Engineering a nanobody against ribonuclease P protein

The target is the protein component of Vibrio vulnificus ribonuclease P, the enzyme that trims precursor tRNAs.

Target sequence: MNTYAFNRELRLLTPEHYQNVFQQAHRAGSPHFTIIARNNNLSHPRLGLAVPKKQIKTAVGRNRFKRLARESFRNTQHQLPNKDFVVIAKKSAQDLSNEELFKLFDKLWHRLSRPSRG

Starting nanobody sequence: EVQLLESGGGEVQPGGSLRLSCAASGFTLSDSFMSWYRQAPGKQREWVSVIVDVDFILYAESVKGRFTISRDNAKNTLYLQMSSLRAEDTAVYYCVRYNIPPVDDPKKYSDYWGQGTLVTVKP

Predicted complex (target, then binder):
Amino acid sequence: MNTYAFNRELRLLTPEHYQNVFQQAHRAGSPHFTIIARNNNLSHPRLGLAVPKKQIKTAVGRNRFKRLARESFRNTQHQLPNKDFVVIAKKSAQDLSNEELFKLFDKLWHRLSRPSRG
Amino acid sequence: EVQLLESGGGEVQPGGSLRLSCAASGFTLSDSFMSWYRQAPGKQREWVSVIVDVDFILYAESVKGRFTISRDNAKNTLYLQMSSLRAEDTAVYYCVRYNIPPVDDPKKYSDYWGQGTLVTVKP
Repeated sequence: MNTYAFNRELRLLTPEHYQNVFQQAHRAGSPHFTIIARNNNLSHPRLGLAVPKKQIKTAVGRNRFKRLARESFRNTQHQLPNKDFVVIAKKSAQDLSNEELFKLFDKLWHRLSRPSRG
Repeated sequence: EVQLLESGGGEVQPGGSLRLSCAASGFTLSDSFMSWYRQAPGKQREWVSVIVDVDFILYAESVKGRFTISRDNAKNTLYLQMSSLRAEDTAVYYCVRYNIPPVDDPKKYSDYWGQGTLVTVKP
């Protein structure tokens, strides 16, 4: 039975976790948010979130984006490669409905899951 | 055309300070993820710092507490304030704009790199 919980082990928790992703990241973006990723040496993916206050000024808006990102990751986790992912929000993410955000997340997860073709 | 032009390097004594500048043209710097990298002679390039926004800045452990990345949006310029410099900080320092490919583009694009500015910390 696959679990879809978002346990602590699936999270990027320390500045060092985030630093490792930025050093040599695979990247995919949209006008509304960006996902960067780096292979890890674990048996599962991990998620980190960056929702800058200058981009999304209200706590309610930041918490909504974080909740939707975690939900999308949680539901996709068994199709994702063993990478550390950082999701970085932009202001315009607030303008999207939940359905639009989930569709965009799915596109970006798929892009970052593909092997390099050269 | 995207251009990145570093300046502010030079020779400094241990414990000294320098401020590096990177003048950007051809794009709005505040819309990009910007980094500093460095390369000491005979070594591989080393990431130093990244700024995504004023609220999201990361540093390599080796420079944390000594270096500060910042930007001036009006001048379209990225900075690296370096203090408490050590001999191991001697390197060519590069300003880098990360390339973030659109979700529908399968190609991998190279990051944009400046030509670099040399920092020498005398022994």

The site on the target spans helices bearing Phe22, Lys107 and Arg111, strands bearing Arg27, Gly29 and Ile88, and a loop around Pro52. It offers hydrophobic surface, exposed backbone and positive charge. Residues are numbered sequentially along each chain, not by an antibody scheme. All structures and binding effects here are computed rather than measured, and may be mistaken. Each mutant is made from, and compared with, the best design so far, called the reference.

1. Asp55Trp is predicted to leave affinity about as it is. In the binder's CDR2, Asp55 hydrogen-bonds to the backbone of target Lys53 and Lys54, whereas tryptophan lies against target Pro52, Gln55 and Ile88. The new packing may roughly repay the lost polar bonds. The reference keeps aspartate.

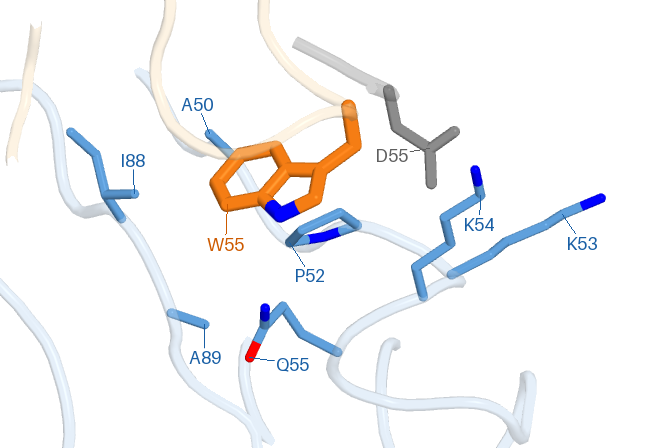
Asp55Trp near target Pro52, Lys54 and Ile88, with the old side chain gray, the new one orange and target residues blue. Here and below, any dashes link polar atoms that lie close in one sampled model; a bond that most other predictions lack is treated as absent in the text.

2. The Tyr59Ser mutant shows poorer predicted binding and is dropped. Tyr59, in CDR2, bonds to target Gln19 through its backbone, which serine could also do, yet the mutant cannot be placed reliably on the target. The contacts do not explain the loss.

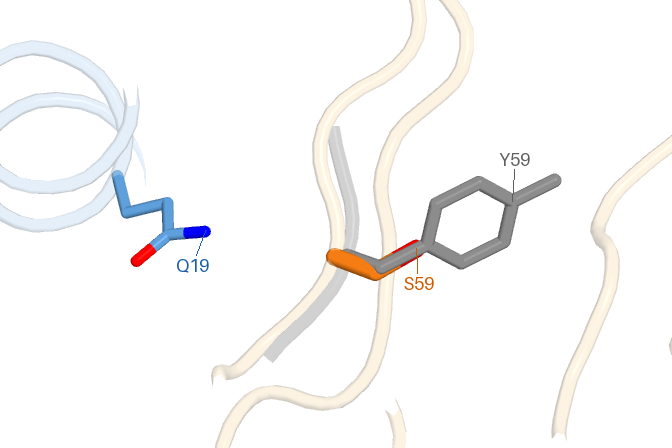
Tyr59Ser beside target Gln19.

3. Should Tyr98Leu and Pro101Tyr be adopted, the target is expected to be held more weakly. Both original CDR3 residues rest against target Arg27, and Tyr98 also bonds to the backbone of target Phe22, which a leucine side chain cannot do. The mutant's pose is uncertain, and neither change is kept.

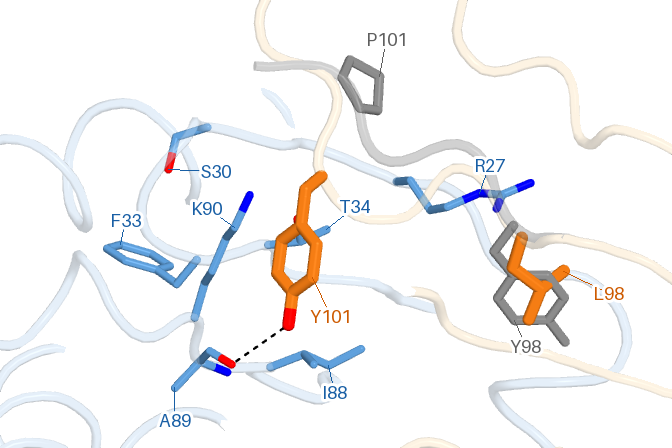
Tyr98Leu and Pro101Tyr with target Arg27, Thr34 and Lys90.

4. Asp53Trp, Pro101Leu and Asp105Trp together weaken modelled binding, so the reference stands. Binder Asp53 bonds to target Gln55, while the backbones of Pro101 and Asp105 bond to target Gly29 and Arg111. No dependable pose emerges, but trading two acids for bulky rings may suit this basic surface poorly.

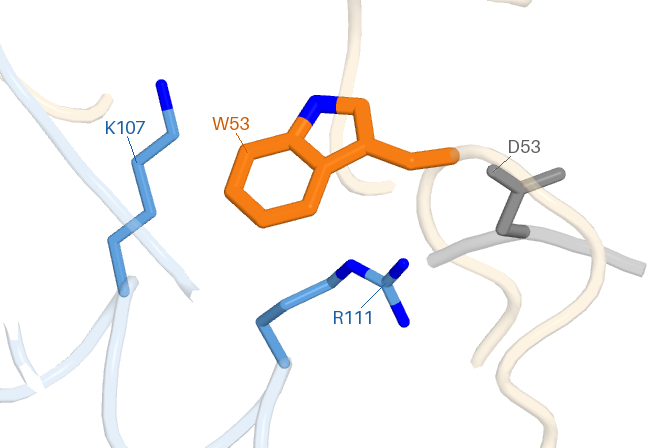
Asp53Trp with target Lys107 and Arg111.

5. For Val54Gln with Pro106Gln, predicted binding moves sharply upward. In CDR2, Val54 only leans on target Lys54, whereas the glutamine forms a hydrogen bond with it. In CDR3, residue 106 grazes target Arg111 before the change, and Arg114 as well afterward. The new bond or a less constrained loop could be responsible, and both changes enter the reference.

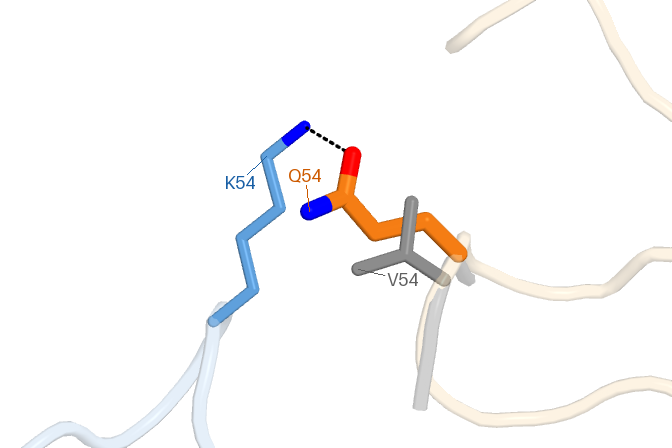
Val54Gln beside target Lys54.

6. Following Ser32Asn, Tyr98Leu and Pro101Tyr, the nanobody is predicted to bind far less tightly. Residue 32 makes no lasting contact in either form. Leu98 loses the bond to target Phe22 and scarcely reaches Arg27, while Tyr101 gives up backbone pairing with target Gly29 to lie against target Phe33, Thr34 and Lys90. The binder shifts, and new CDR1 bonds to target Lys54 apparently fail to compensate. The mutant is discarded.

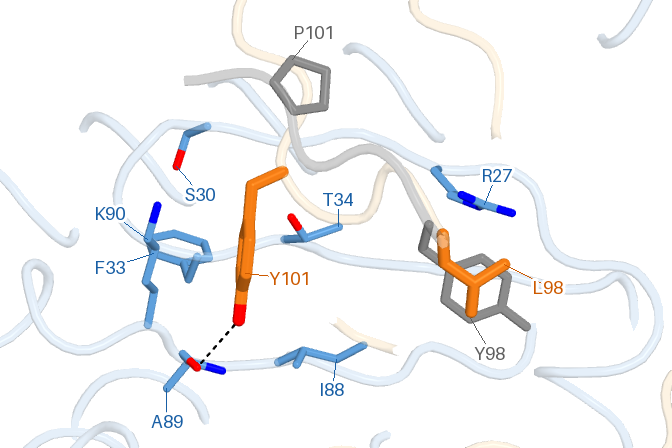
Tyr98Leu and Pro101Tyr with target Arg27, Phe33 and Ala89.

7. Pro101Lys with Gln106Pro greatly lowers predicted affinity, and neither is retained. Pro101 pairs with the backbone of target Gly29, and Gln106 only brushes target Arg111 and Arg114. Without a trustworthy pose, the effects of added charge and restored proline cannot be separated.

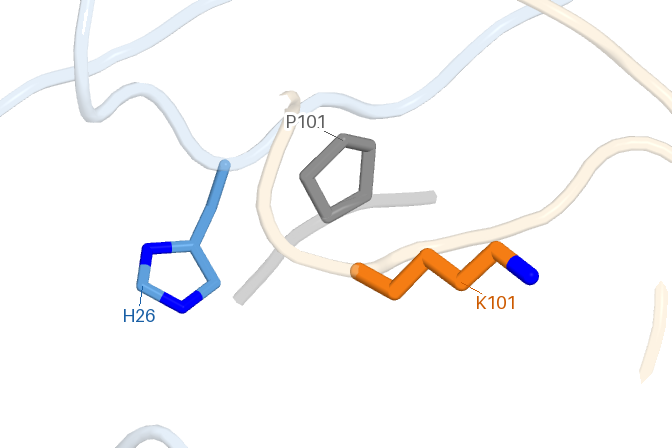
Pro101Lys with target His26.

8. The mutant carrying Val52Thr, Phe56Ile and Lys108Gly shows better predicted binding. Threonine, similar in shape to valine, stays against target Phe22. The smaller Ile56 exchanges target Tyr18, Phe22 and Ala50 for Pro52 and Ile88, and Gly108 gives up a marginal contact. Binder Gln54 now settles against target Gln55, Ile88 and Lys90, suggesting a better CDR2 fit despite some lost hydrogen bonds. All three changes join the reference.

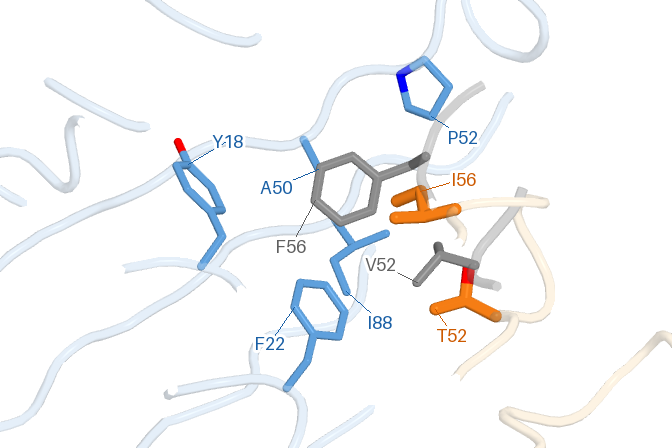
Val52Thr and Phe56Ile with target Phe22, Pro52 and Ile88.

9. Should Gln54Glu, Val103Trp and Asp104Gln be adopted, the modelled hold on the target becomes far weaker. Gln54 bonds to target Gln55, Val103 fits against target Lys107 and Leu108, and Asp104 forms a salt bridge with that lysine. Crowding and a lost charge pair are plausible causes, although the new pose is unresolved. The reference stands.

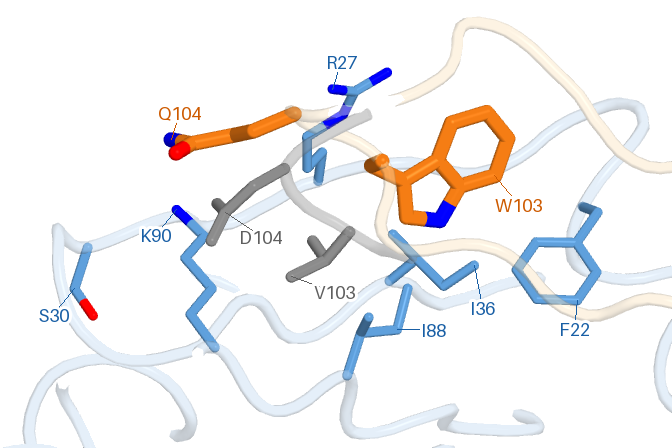
Val103Trp and Asp104Gln with target Phe22, Arg27 and Ile88.

10. Ile56Tyr, Pro102Glu and Lys107Glu greatly weaken predicted binding and are set aside. Ile56 sits on target Pro52 and Ile88, the Pro102 backbone bonds to target Arg111, and binder Lys107 hardly meets that arginine. No pose is well supported, so a poorly fitting tyrosine or a loosened CDR3 remains conjecture.

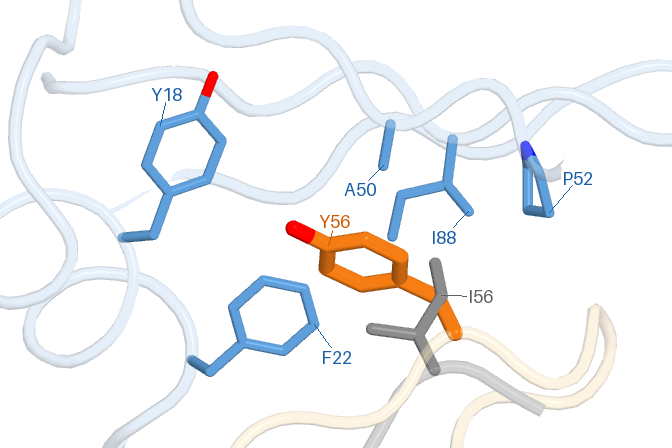
Ile56Tyr with target Phe22, Pro52 and Ile88.

11. For Gln54Val, Tyr98Leu and Pro102Asp, computed binding moves steeply downward. The changes remove an amide at target Gln55, a ring against target Arg27 and a proline that may orient the backbone toward target Arg111. The mutant has no clear placement and is not kept.

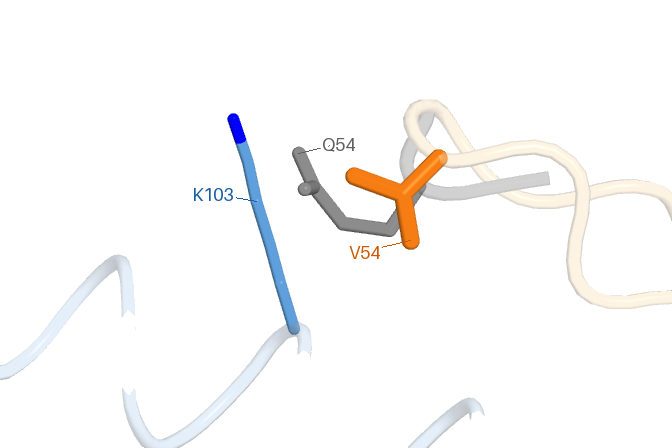
Gln54Val with target Lys103.

12. Following Lys107Trp, the nanobody is expected to bind much less tightly. This CDR3 lysine only skims target Arg111, whereas tryptophan reaches target Ser116 and Arg117. Meanwhile, binder Pro102 and Val103 lose their backbone bonds to Arg111, and Val103 leaves target Lys107. The ring seems to gain peripheral contact by disturbing the middle of the loop, and lysine stays.

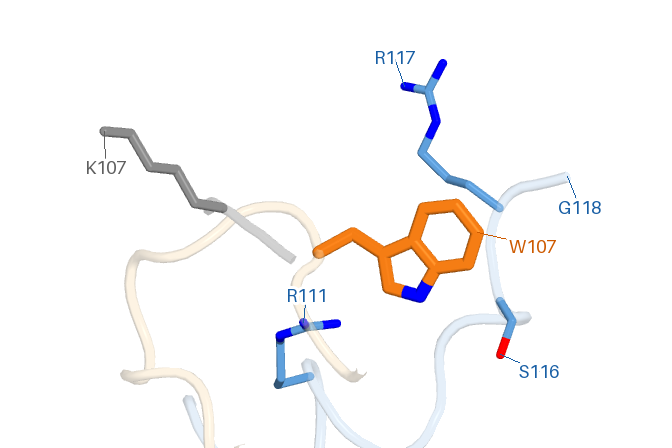
Lys107Trp with target Arg111, Ser116 and Arg117.

13. Asp55Glu, Tyr98Leu and Pro102Gly severely reduce predicted affinity, leaving the reference unchanged. Asp55 forms a salt bridge with target Lys54, and glutamate at least preserves the charge. Losing the ring at target Arg27 and making the backbone flexible beside target Arg111 may matter more, but the modelled pose is too uncertain to tell.

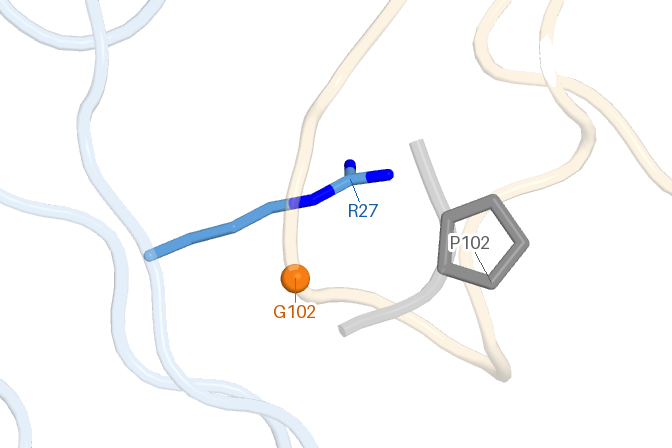
Pro102Gly with target Arg27.

14. The mutant carrying Gln54Val, Pro101Tyr and Asp105Ser shows better computed binding and becomes the reference. Val54 touches target Gln55 without the former hydrogen bond, and Ser105 lets go of target Arg111. Tyr101, however, pairs its backbone with target Arg27 as well as Gly29, and lies against Arg111. Unlike proline, tyrosine has a backbone NH to donate, which may help. The earlier Pro101Tyr mutants also carried Tyr98Leu, so context probably matters.

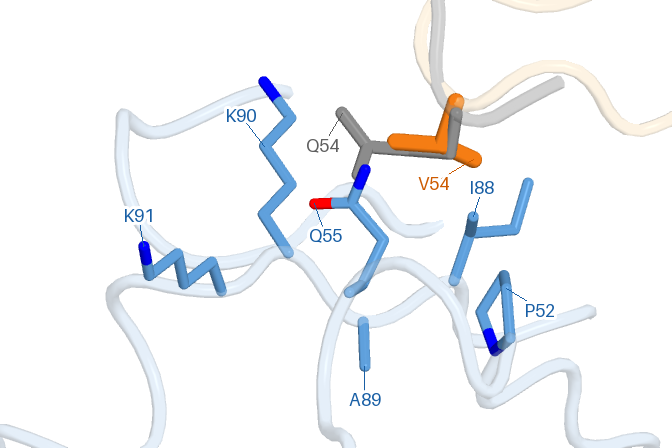
Gln54Val with target Gln55, Ile88 and Lys90.

15. Should Val54Gln, Leu58Arg and Tyr98Val be adopted, the target is predicted to be held far more weakly. Val54 contacts target Gln55, Leu58 covers target Phe22, and Tyr98 engages target Gln23 and Arg27. No convincing pose results. Since Gln54 served in earlier references, suspicion falls on the charge at a hydrophobic contact and on the missing ring. None is kept.

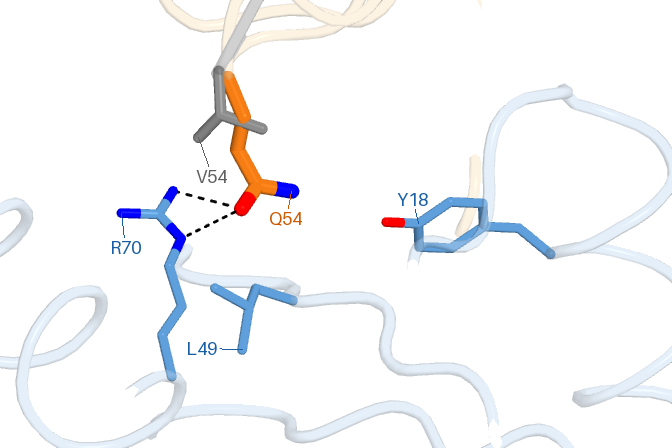
Val54Gln with target Tyr18, Leu49 and Arg70.

16. Phe33Pro, Thr52Val and Tyr101Pro greatly weaken modelled binding and are rejected. Thr52 meets target Phe22 and Tyr101 pairs with the target strand, and both revert to their starting residues. The untried change is in CDR1, where Phe33 spans target Phe22, Arg27, Thr34, Ile36 and Ile88. Proline probably cannot fill that space, though the pose is undetermined.

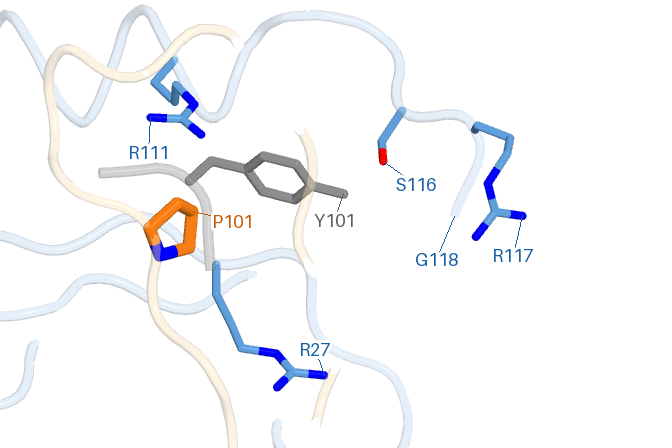
Tyr101Pro with target Arg27 and Arg111.

17. For Tyr101His, predicted binding moves upward. Histidine preserves the backbone bonds to target Arg27 and Gly29 and the contact with Arg111, and adds packing against target Ala28. Binder Asp104 and Asp111 gain salt bridges to target Lys107 and Arg27, respectively, so the smaller ring may let CDR3 seat better. The change is carried forward.

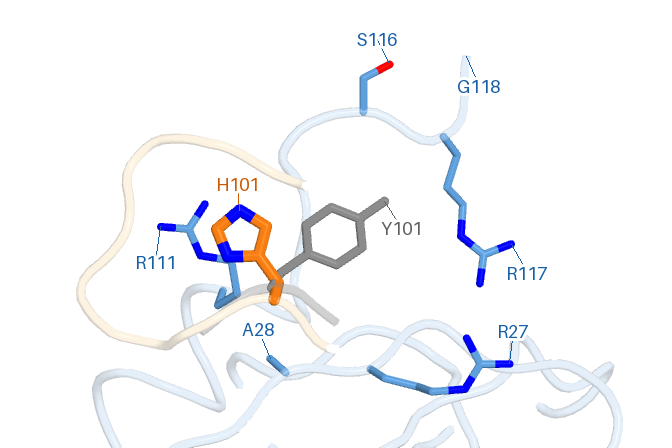
Tyr101His with target Arg27, Ala28 and Arg111.

18. Following His101Lys, the nanobody is predicted to bind about as tightly as the reference. The backbone bonds survive, but lysine loses target Ala28 and brings positive charge close to target Arg111. Added packing elsewhere, by binder Val50 and Ile100, may offset this. Histidine stays.

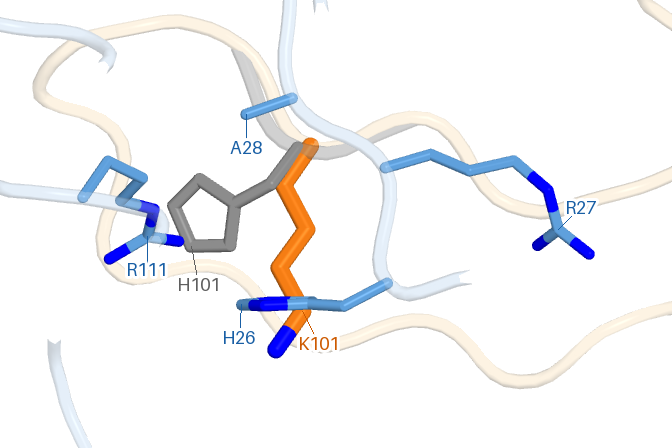
His101Lys with target Arg27, Ala28 and Arg111.

The best design is mutant 17, which has a confidently modelled interface and is predicted to bind far better than the start. It carries Val52Thr, Phe56Ile, Pro101His, Asp105Ser, Pro106Gln and Lys108Gly.

Final sequence: EVQLLESGGGEVQPGGSLRLSCAASGFTLSDSFMSWYRQAPGKQREWVSVITDVDIILYAESVKGRFTISRDNAKNTLYLQMSSLRAEDTAVYYCVRYNIHPVDSQKGYSDYWGQGTLVTVKP

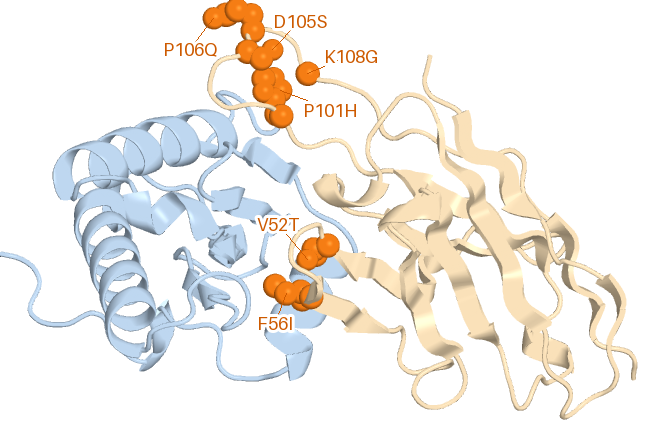
The final complex, with the target pale blue, the binder pale orange and side chains that differ from the start as orange spheres.

The predictions favor a binder that covers target Phe22, Pro52 and Ile88 with uncharged, mostly hydrophobic side chains, here Phe33, Thr52, Val54, Ile56 and Leu58. They also favor a CDR3 that pairs its backbone with target Arg27 and Gly29 through positions 101 and 103. At 101, histidine outperforms tyrosine and lysine does about as well as histidine, while at 103 a compact valine fits the target helix. Binder Tyr98 lies against target Arg27, and acids at 53, 104 and 111 meet target Lys90, Lys107 and Arg27.

The predictions argue against serine at binder position 59 and tryptophan at 107. Every mutant replacing binder Phe33, Leu58, Tyr98, Pro102 or Val103 also fares worse, so these are best preserved, although none is changed in isolation.